# Mutating a nanobody against a DUF6950 family protein

The target is a DUF6950 family protein from Azorhizobium sp. AG788: MAEVSDIAGYMQAAATKRFAWGARFSGSQDCCTFAWDWVALRTGVDAMADLRGRYGDMQEALSLLRANGCETLSEAVRQGAARAGLVETAQPRLGDIGLVAMDMEDGRLGAEVLCVRLSTAWAAPTVRGVAETRAPASICWRVP

The binder starts as this nanobody, numbered sequentially along its chain: EVQLVESGGGLVQAGGSLRLSCVASGIILGDNLMAWYRQPPGNERDWVATIFGDLIAYADSVKGRFTVSRDNAKNTLYLQMNSLEPEDTATYYCWDLYNRIWGQGTLVTVSS

Here is the predicted structure of the unmutated complex.
């Protein structure tokens, strides 16, 4: 299981990254790669391997998901979690990932975002770093 | 132009040690998420370890025996392998997640 220092270190590193769709360059992340890079660190599996660097906005991302047979973000996340060998859990722990509804800075309300579990909150990427929410996740996966 | 080049592989007896190097050119490794993988003969690639800044994670099969380190001045990632076993025989590859590039690999053979 992840230690508090591992999570703190990851959040510190993530807070310095710039937002860029597709995480196309060093030092960037997007709403998906924030959580999937944490999973890659912990498991060695990059669930974004087929998508990373291949989209530059939300519409292109959605088109790639549909081309891969996913109608929703939830479907894509389930496939990624399966590739990384993650098991669903109803009892999230520090370092788990989960889908959380959040109000985005671009005006989207209640958008599902893949987040990383902190002690009492979920961490999500923003254009300025990392934000936290205490909103519940609709589904969570155990990250070893 | 961007390359990762692994080196340091060879033949070693069980219980021995080797240090692998992964030298990057055309990019600065910095704090990038980097990983070591290995591919045993006739098998799929297996994850060995990941480094991201100061954060490191290891596969259970190598934990305690292998150590990852990074020398930013030399733009190099290292894998120190101790207490080698015949099951560690594989071609070892480094991977840069952000630049999505693999090295060509270096062969490690551990004999009984």
């Amino acid at each position: 299981m992840a230690e508090v220092s591992d999570i703190a270190g990851y959040m510190q590193a993530a807070a310095t990254k710039r937002f860029a769709w597709g995480a196309r360059f060093s030092g960037s992340q997007d709403c998906c790669t924030f959580a999937w890079d944490w999973v890659a660190l912990r498991t060695g599996v990059d669930a974004m391997a087929d998508l990373r660097g291949r989209y530059g906005d939300m519409q292109e991302a959605l088109s790639l998901l549909r081309a891969n047979g996913c109608e929703t973000l939830s479907e894509a996340v389930r496939q990624g979690a399966a590739r990384a060998g993650l098991v669903e859990t109803a009892q999230p722990r520090l370092g788990d990932i989960g889908l959380v509804a959040m109000d985005m800075e671009d005006g989207r309300l209640g958008a599902e975002v893949l987040c990383v579990r902190l002690s009492t909150a979920w961490a999500a990427p923003t254009v300025r770093g990392v934000a936290e929410t205490r909103a519940p996740a609709s589904i969570c996966w155990r990250v070893p | 132009e961007v390359q990762l080049v692994e080196s340091g592989g060879g033949l070693v007896q069980a219980g021995g040690s080797l240090r692998l190097s992964c030298v990057a050119s055309g990019i600065i490794l910095g704090d990038n998420l980097m990983a070591w993988y290995r591919q045993p003969p006739g098998n799929e690639r297996d994850w060995v370890a990941t480094i991201f800044g100061d954060l490191i994670a290891y596969a259970d099969s190598v934990k305690g025996r292998f150590t990852v380190s990074r020398d930013n001045a030399k733009n190099t990632l290292y894998l120190q392998m101790n207490s080698l076993e015949p099951e560690d025989t594989a071609t070892y590859y480094c991977w840069d997640l952000y630049n999505r590039i693999w090295g060509q690999g270096t062969l490690v053979t551990v004999s009984s």

All structures and binding outcomes here are computed predictions, not measurements.

## T to I at position 50

The binder's T50, in CDR2, rests against target L41. How does an isoleucine mutant stack up against the baseline, which for now is the starting design?

Far behind it in predicted binding, so T50 stays. The mutant has no reliable modelled pose. Isoleucine is larger and lacks threonine's hydroxyl, and either difference could matter.

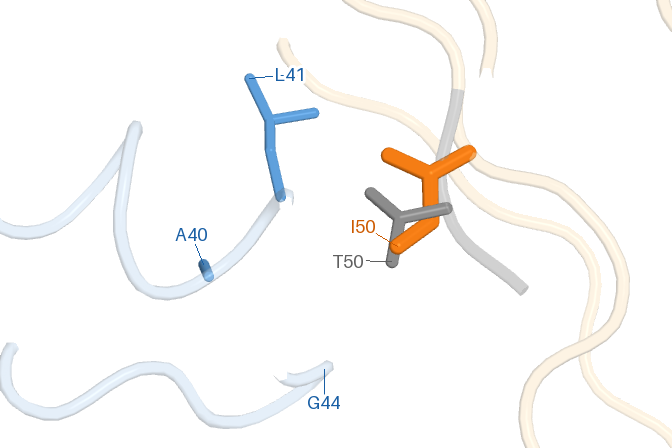
T to I at position 50 beside target A40, L41 and G44, with the old side chain gray, the new one orange and target residues blue. Each close-up shows one of several predicted models, with close polar atoms joined by dashes; only those that persist from model to model count as bonds in the text.

## F to P at position 52

The binder's F52, also in CDR2, lies against target Y10, A13, K17 and L41. Is proline likely to improve, impair or maintain binding?

It is predicted to impair binding severely, and F52 stays. No convincing pose emerges. Proline removes the aromatic ring and constrains the backbone, which may distort the loop.

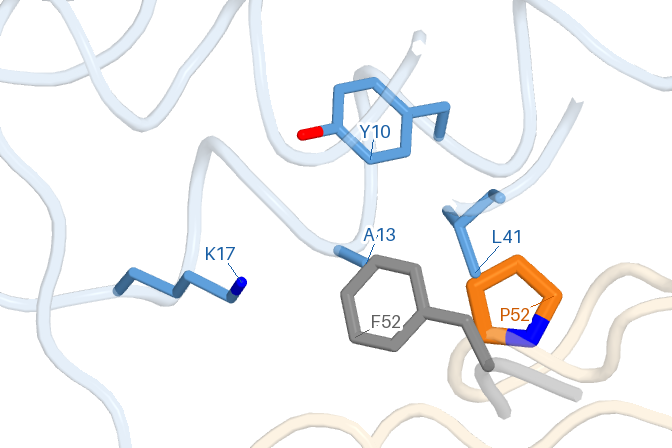
F to P at position 52, with target Y10, A13, K17 and L41.

## G to S at position 30

The binder's G30, in CDR1, has no stable contact with the target. Suppose someone claims that the serine mutant binds better. Do the predictions agree?

They agree, and this mutant becomes the baseline. S30 makes no lasting contact either, so contacts do not explain the gain. Serine may make the loop less flexible.

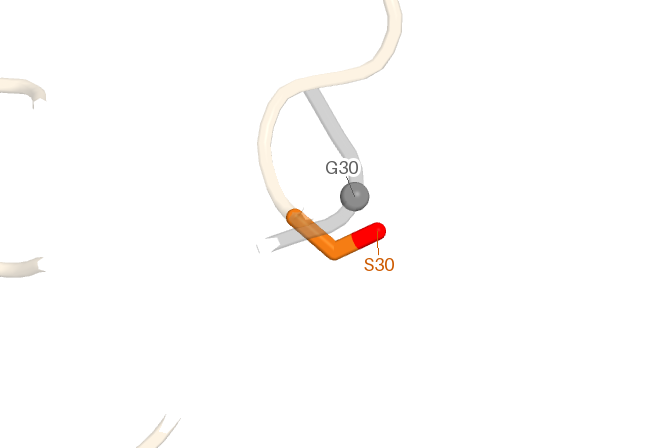
G to S at position 30, with no target residue near enough to draw.

## L to I at position 97

The binder's L97, in CDR3, touches target D46 and R52. Does isoleucine weaken or strengthen binding?

It strengthens predicted binding and joins the baseline. I97 meets target G44 and D46. Binder F52 trades target A13 for D37, and binder A57 reaches target L41 and R42, while binder L55 and Y98 lose target D6 and S26, respectively. Branching nearer the backbone may let the whole interface settle differently.

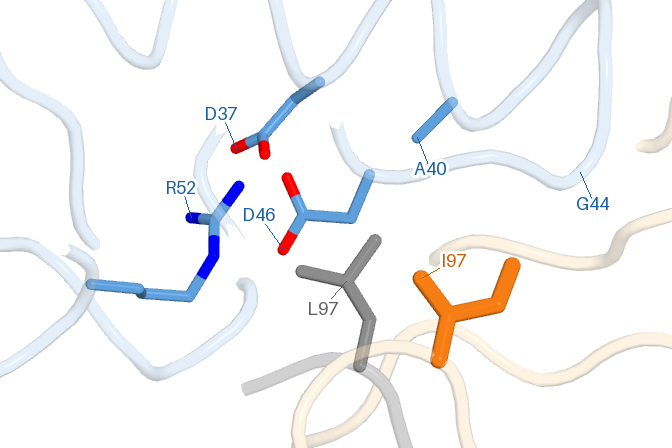
L to I at position 97, with target G44, D46 and R52.

## S to G at position 30

In the current baseline, binder S30 makes a backbone hydrogen bond to target S26. Is returning to glycine an improvement or a regression?

A large predicted regression, so S30 stays. G30 has no stable target contact. Since the lost bond involves backbone, serine probably helps indirectly, by shaping the loop.

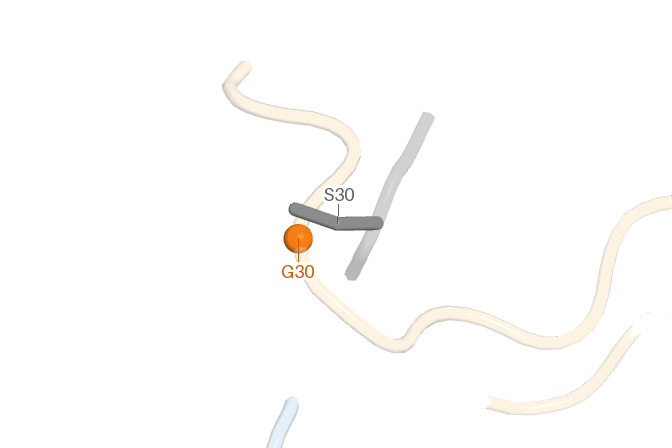
S to G at position 30, with no target residue near enough to draw.

## I to L at position 56 and I to T at position 97

Binder I56, in CDR2, grazes target L41, while binder I97 sits against target G44 and D46. How does this double mutant compare with the baseline?

Its predicted binding falls far behind, and neither mutation is kept. L56 touches target M1 and forms backbone hydrogen bonds with target A2 and V4, but T97 only brushes target G44, D46 and A49. Binder Y98 also loses a hydrogen bond to target D37. Looser packing around the polar threonine is plausible, though neither mutation is tested alone.

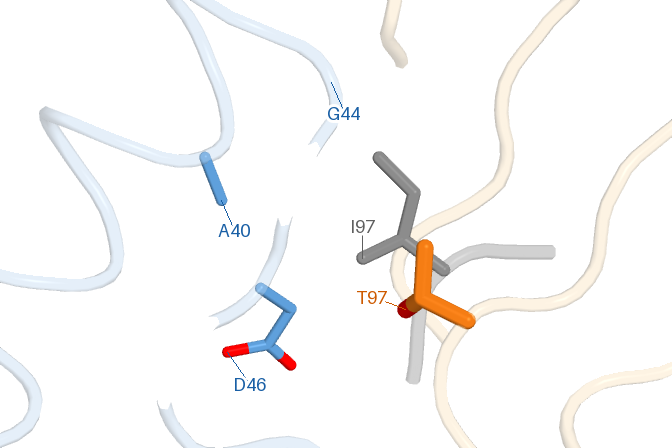
I to T at position 97, with target A40, G44 and D46.

## L to M at position 33 and I to V at position 97

Binder L33, in CDR1, touches target A40, and binder I97 touches target G44 and D46. Would you expect this pair to improve, impair or maintain binding?

It is predicted to improve binding, and both mutations enter the baseline. M33 spans target D37, A40 and L41, V97 keeps isoleucine's contacts, and binder W95 gains a hydrogen bond to the backbone of target G44. Flexible methionine may follow the helix surface while the smaller valine allows a closer approach, but the credit cannot be divided.

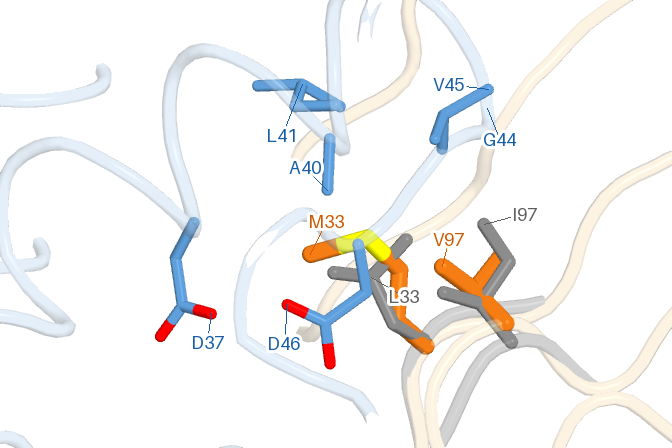
L to M at position 33 and I to V at position 97, with target D37, A40, L41, G44 and D46.

## D to Y at position 31 and R to L at position 100

Binder D31, in CDR1, touches target F25 and shares a backbone hydrogen bond with target S26. Binder R100, in CDR3, touches target A49 and forms a salt bridge with target D50. Would you agree that this mutant should bind better?

The predictions disagree: it binds worse and is set aside. Y31 has no stable contact, L100 keeps only target A49, and binder S30 loses its bond to target S26. Losing the charge pair, the loop's hold or both could account for this.

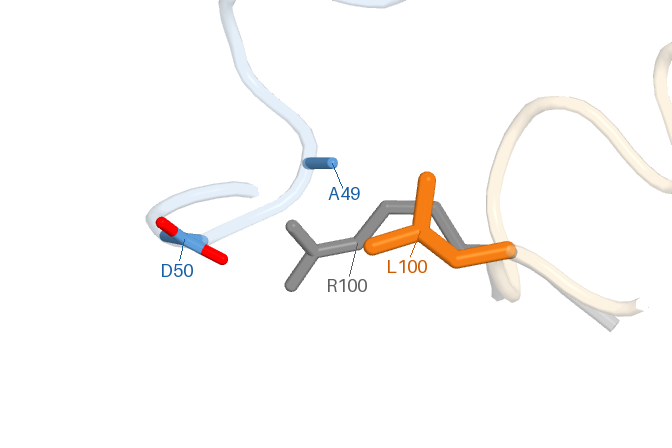
R to L at position 100, with target A49 and D50.

## T to W at position 50

Binder T50 now both touches target L41 and hydrogen bonds to its backbone. Does tryptophan weaken or strengthen binding?

It greatly weakens predicted binding, leaving no dependable pose, and T50 stays. Together with the isoleucine result, this suggests a tight space suited to a small hydroxyl-bearing side chain.

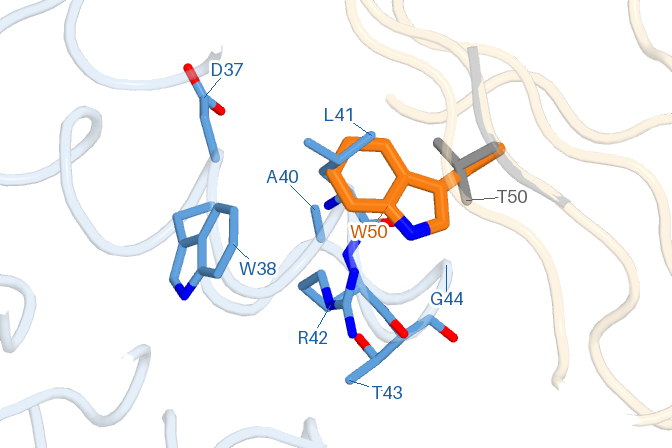
T to W at position 50, overlaid on the baseline's pose, with target residues including A40, L41 and G44.

## Y to R at position 98 and R to M at position 100

Binder Y98, in CDR3, contacts target R24, F25, D37, D46 and R52, with a hydrogen bond to D37. Binder R100 engages target A49 and D50. Is this mutant an improvement or a regression?

A large regression in predicted binding, so the baseline stands. R98 forms salt bridges with target D37 and D46 but lies against the like-charged target R52. M100 keeps only target A49, and both CDR1 bonds to target S26 disappear. The new charge pairs apparently cannot offset the combined costs.

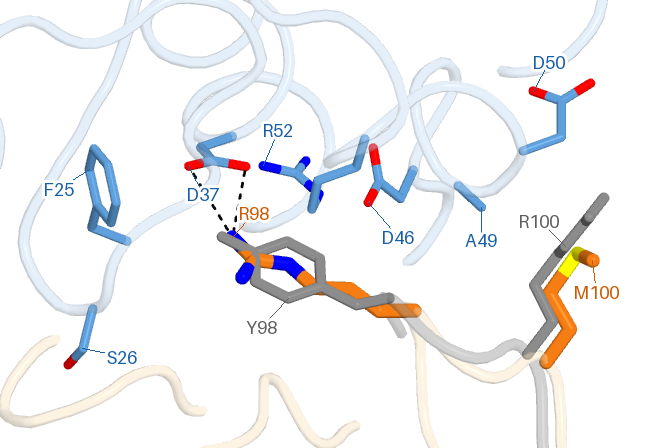
Y to R at position 98 and R to M at position 100, with target D37, D46, A49, D50 and R52.

## V to L at position 97 and Y to V at position 98

Binder V97 rests on target G44 and D46, while binder Y98 reaches across target R24, F25, D37, D46 and R52. Where does this mutant stand against the baseline?

Far behind in predicted binding, and it is dropped. L97 touches target A40, G44, V45 and D46, but V98 retains only target R52, and binder M33 loses target D37 and L41. Removing the tyrosine probably costs much, though leucine may also displace its neighbours.

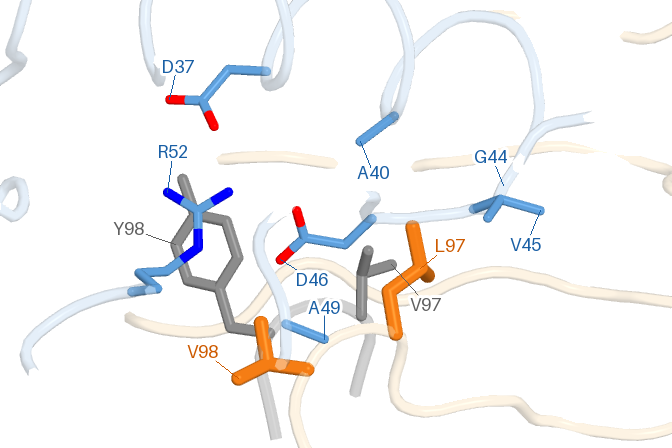
V to L at position 97 and Y to V at position 98, with target D37, A40, G44, D46 and R52.

## L to M at position 55 and A to P at position 57

In CDR2, binder L55 covers target G9, Y10 and L41, and binder A57 touches that same L41. Should these mutations improve, impair or maintain binding?

They are expected to impair it greatly, and neither is kept. M55 loses target G9, P57 still touches target L41, and binder Y98 loses target R24. Such modest changes hardly explain the drop. Proline may strain the backbone, but its effect is not isolated.

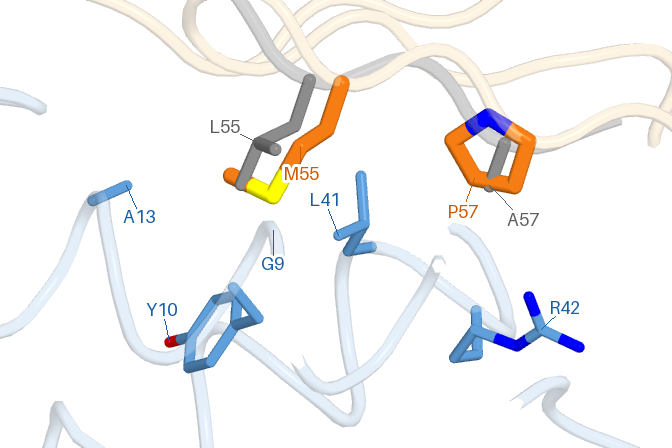
L to M at position 55 and A to P at position 57, with target G9, Y10 and L41.

## M to F at position 33

Binder M33 lies along target D37, A40 and L41. Someone claims that phenylalanine makes a better binder. Do you agree?

The predictions disagree: it binds far worse, so M33 stays. F33 touches the same residues, but binder F52 loses target Y10 and binder Y98 loses its packing against target D37. A rigid ring may crowd neighbours that methionine accommodates.

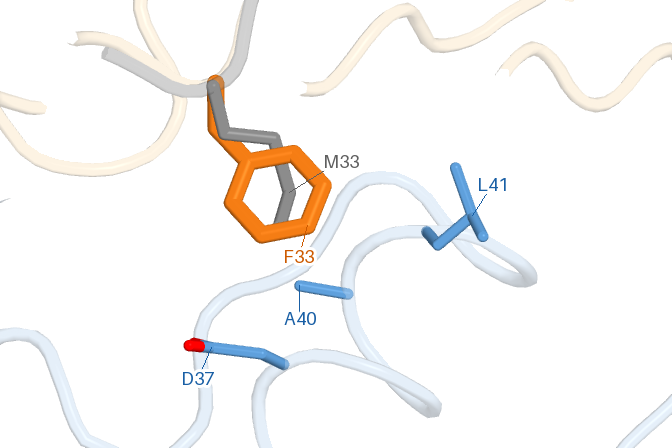
M to F at position 33, with target D37, A40 and L41.

## D to Y at position 31 and R to T at position 100

Binder D31 meets target F25 and S26, and binder R100 meets target A49 and D50. Does this pair weaken or strengthen binding?

It weakens predicted binding and is discarded. Y31 again lacks stable contact, binder S30 loses its bond to target S26, and T100 only skims target A49, without a salt bridge. Both Y31 mutants also remove binder R100, so either position could be responsible.

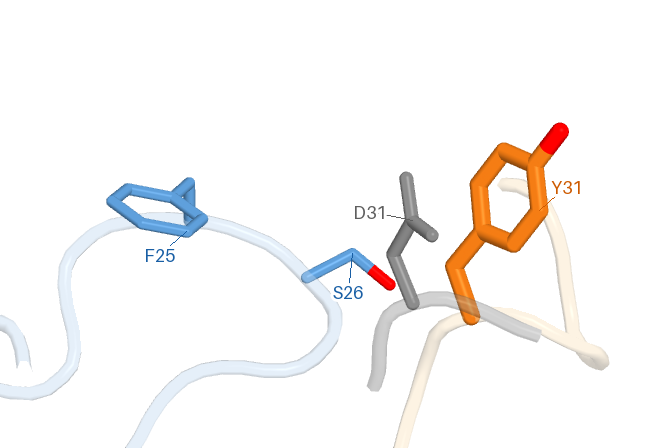
D to Y at position 31, with target F25 and S26.

## F to L at position 52

Binder F52 now touches target Y10, K17, S26 and D37. Is leucine an improvement or a regression?

Neither: predicted binding is on par, and the baseline keeps F52. L52 touches only target S26, while binder M33 and V97 lose target L41 and G44, respectively. The ring's contacts seem dispensable, suggesting that proline's earlier cost has more to do with backbone shape.

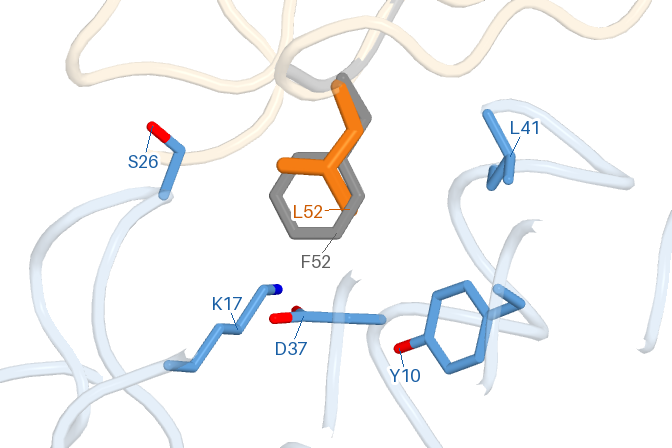
F to L at position 52, with target Y10, K17, S26 and D37.

## I to N at position 56 and R to F at position 100

Binder I56 lightly touches target L41, and binder R100 lies on target A49 while pairing with target D50. How does this mutant stack up against the baseline?

Far behind in predicted binding, so it is not kept. N56 still grazes target L41, F100 finds no stable contact, and both CDR1 bonds to target S26 vanish. The missing salt bridge may contribute, as may a polar residue unsettling CDR2.

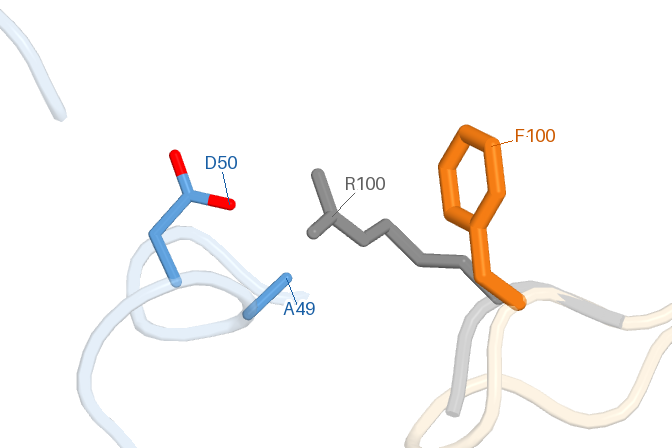
R to F at position 100, with target A49 and D50.

## D to E at position 31

Binder D31 touches target F25 and bonds to the backbone of target S26. Is glutamate likely to improve, impair or maintain binding?

It is predicted to maintain binding, and D31 stays. E31 loses the contact with target F25 but preserves the charge and the backbone hydrogen bond, which may matter more.

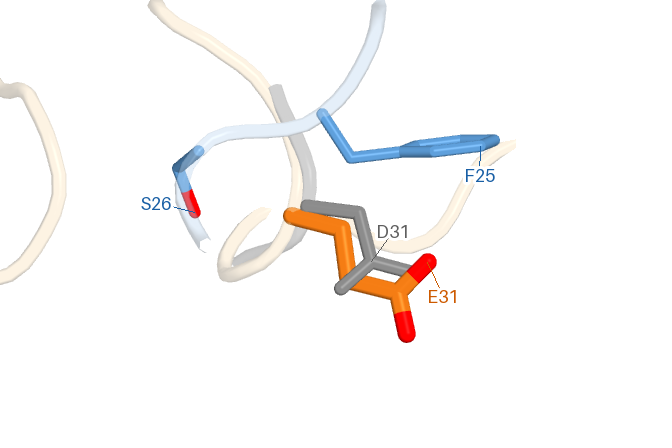
D to E at position 31, with target F25 and S26.

## S to G at position 30 and N to V at position 32

Binder S30 makes a backbone hydrogen bond to target S26, which binder N32 only brushes. Would you agree that this mutant should outperform the baseline?

The predictions disagree: binding is about equal, and the baseline stands. G30 keeps the bond this time, and V32 remains in light contact with target S26. Serine is therefore not essential to the bond. Valine may steady the loop, although the baseline has also changed since the earlier glycine mutant.

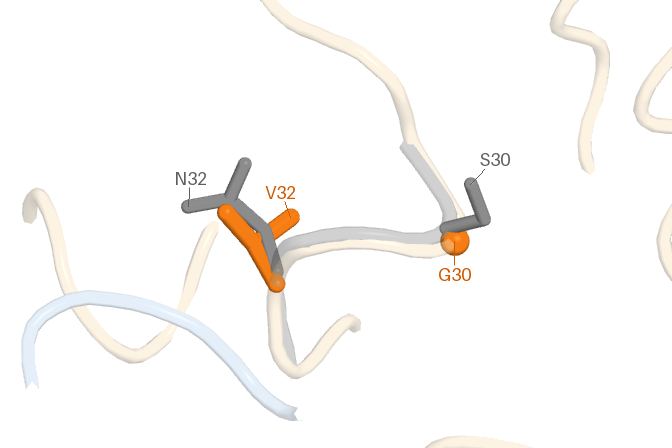
S to G at position 30 and N to V at position 32, with no target residue near enough to draw.

## G to S at position 30, L to M at position 33 and L to V at position 97

The best design carries these mutations and is predicted to bind far better than the start, with a confidently modelled interface.

Its sequence is: EVQLVESGGGLVQAGGSLRLSCVASGIILSDNMMAWYRQPPGNERDWVATIFGDLIAYADSVKGRFTVSRDNAKNTLYLQMNSLEPEDTATYYCWDVYNRIWGQGTLVTVSS

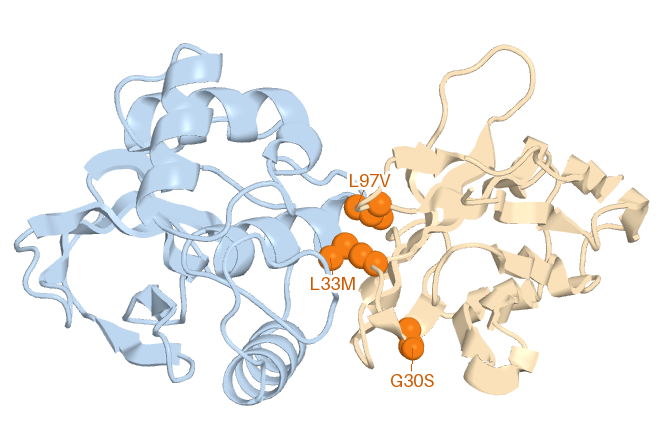
The whole final complex, with the target pale blue, the binder pale orange and side chains that differ from the start as orange spheres.

The predictions favor a close fit around the target stretch from D37 to D46. On the binder, that means flexible, hydrophobic M33, small, hydroxyl-bearing T50 and a compact branched hydrophobe such as V97. Binder Y37, T50 and W95 hydrogen bond to the target backbone here, while binder W47, L55 and A57 add packing.

They also favor keeping binder Y98, with its broad ring and hydrogen bond to target D37, and positively charged R100 opposite target D50, although both are changed only alongside other mutations. CDR1 appears to need a shape that presents its backbone to target S26, which binder S30 with D or E at position 31 provides. Binder position 52 accepts either F or L.

The predictions argue against bulkier residues at binder position 50, phenylalanine at 33 and proline at 52. Paired mutations also cast doubt on proline at 57, threonine at 97, tyrosine at 31 and replacing I56.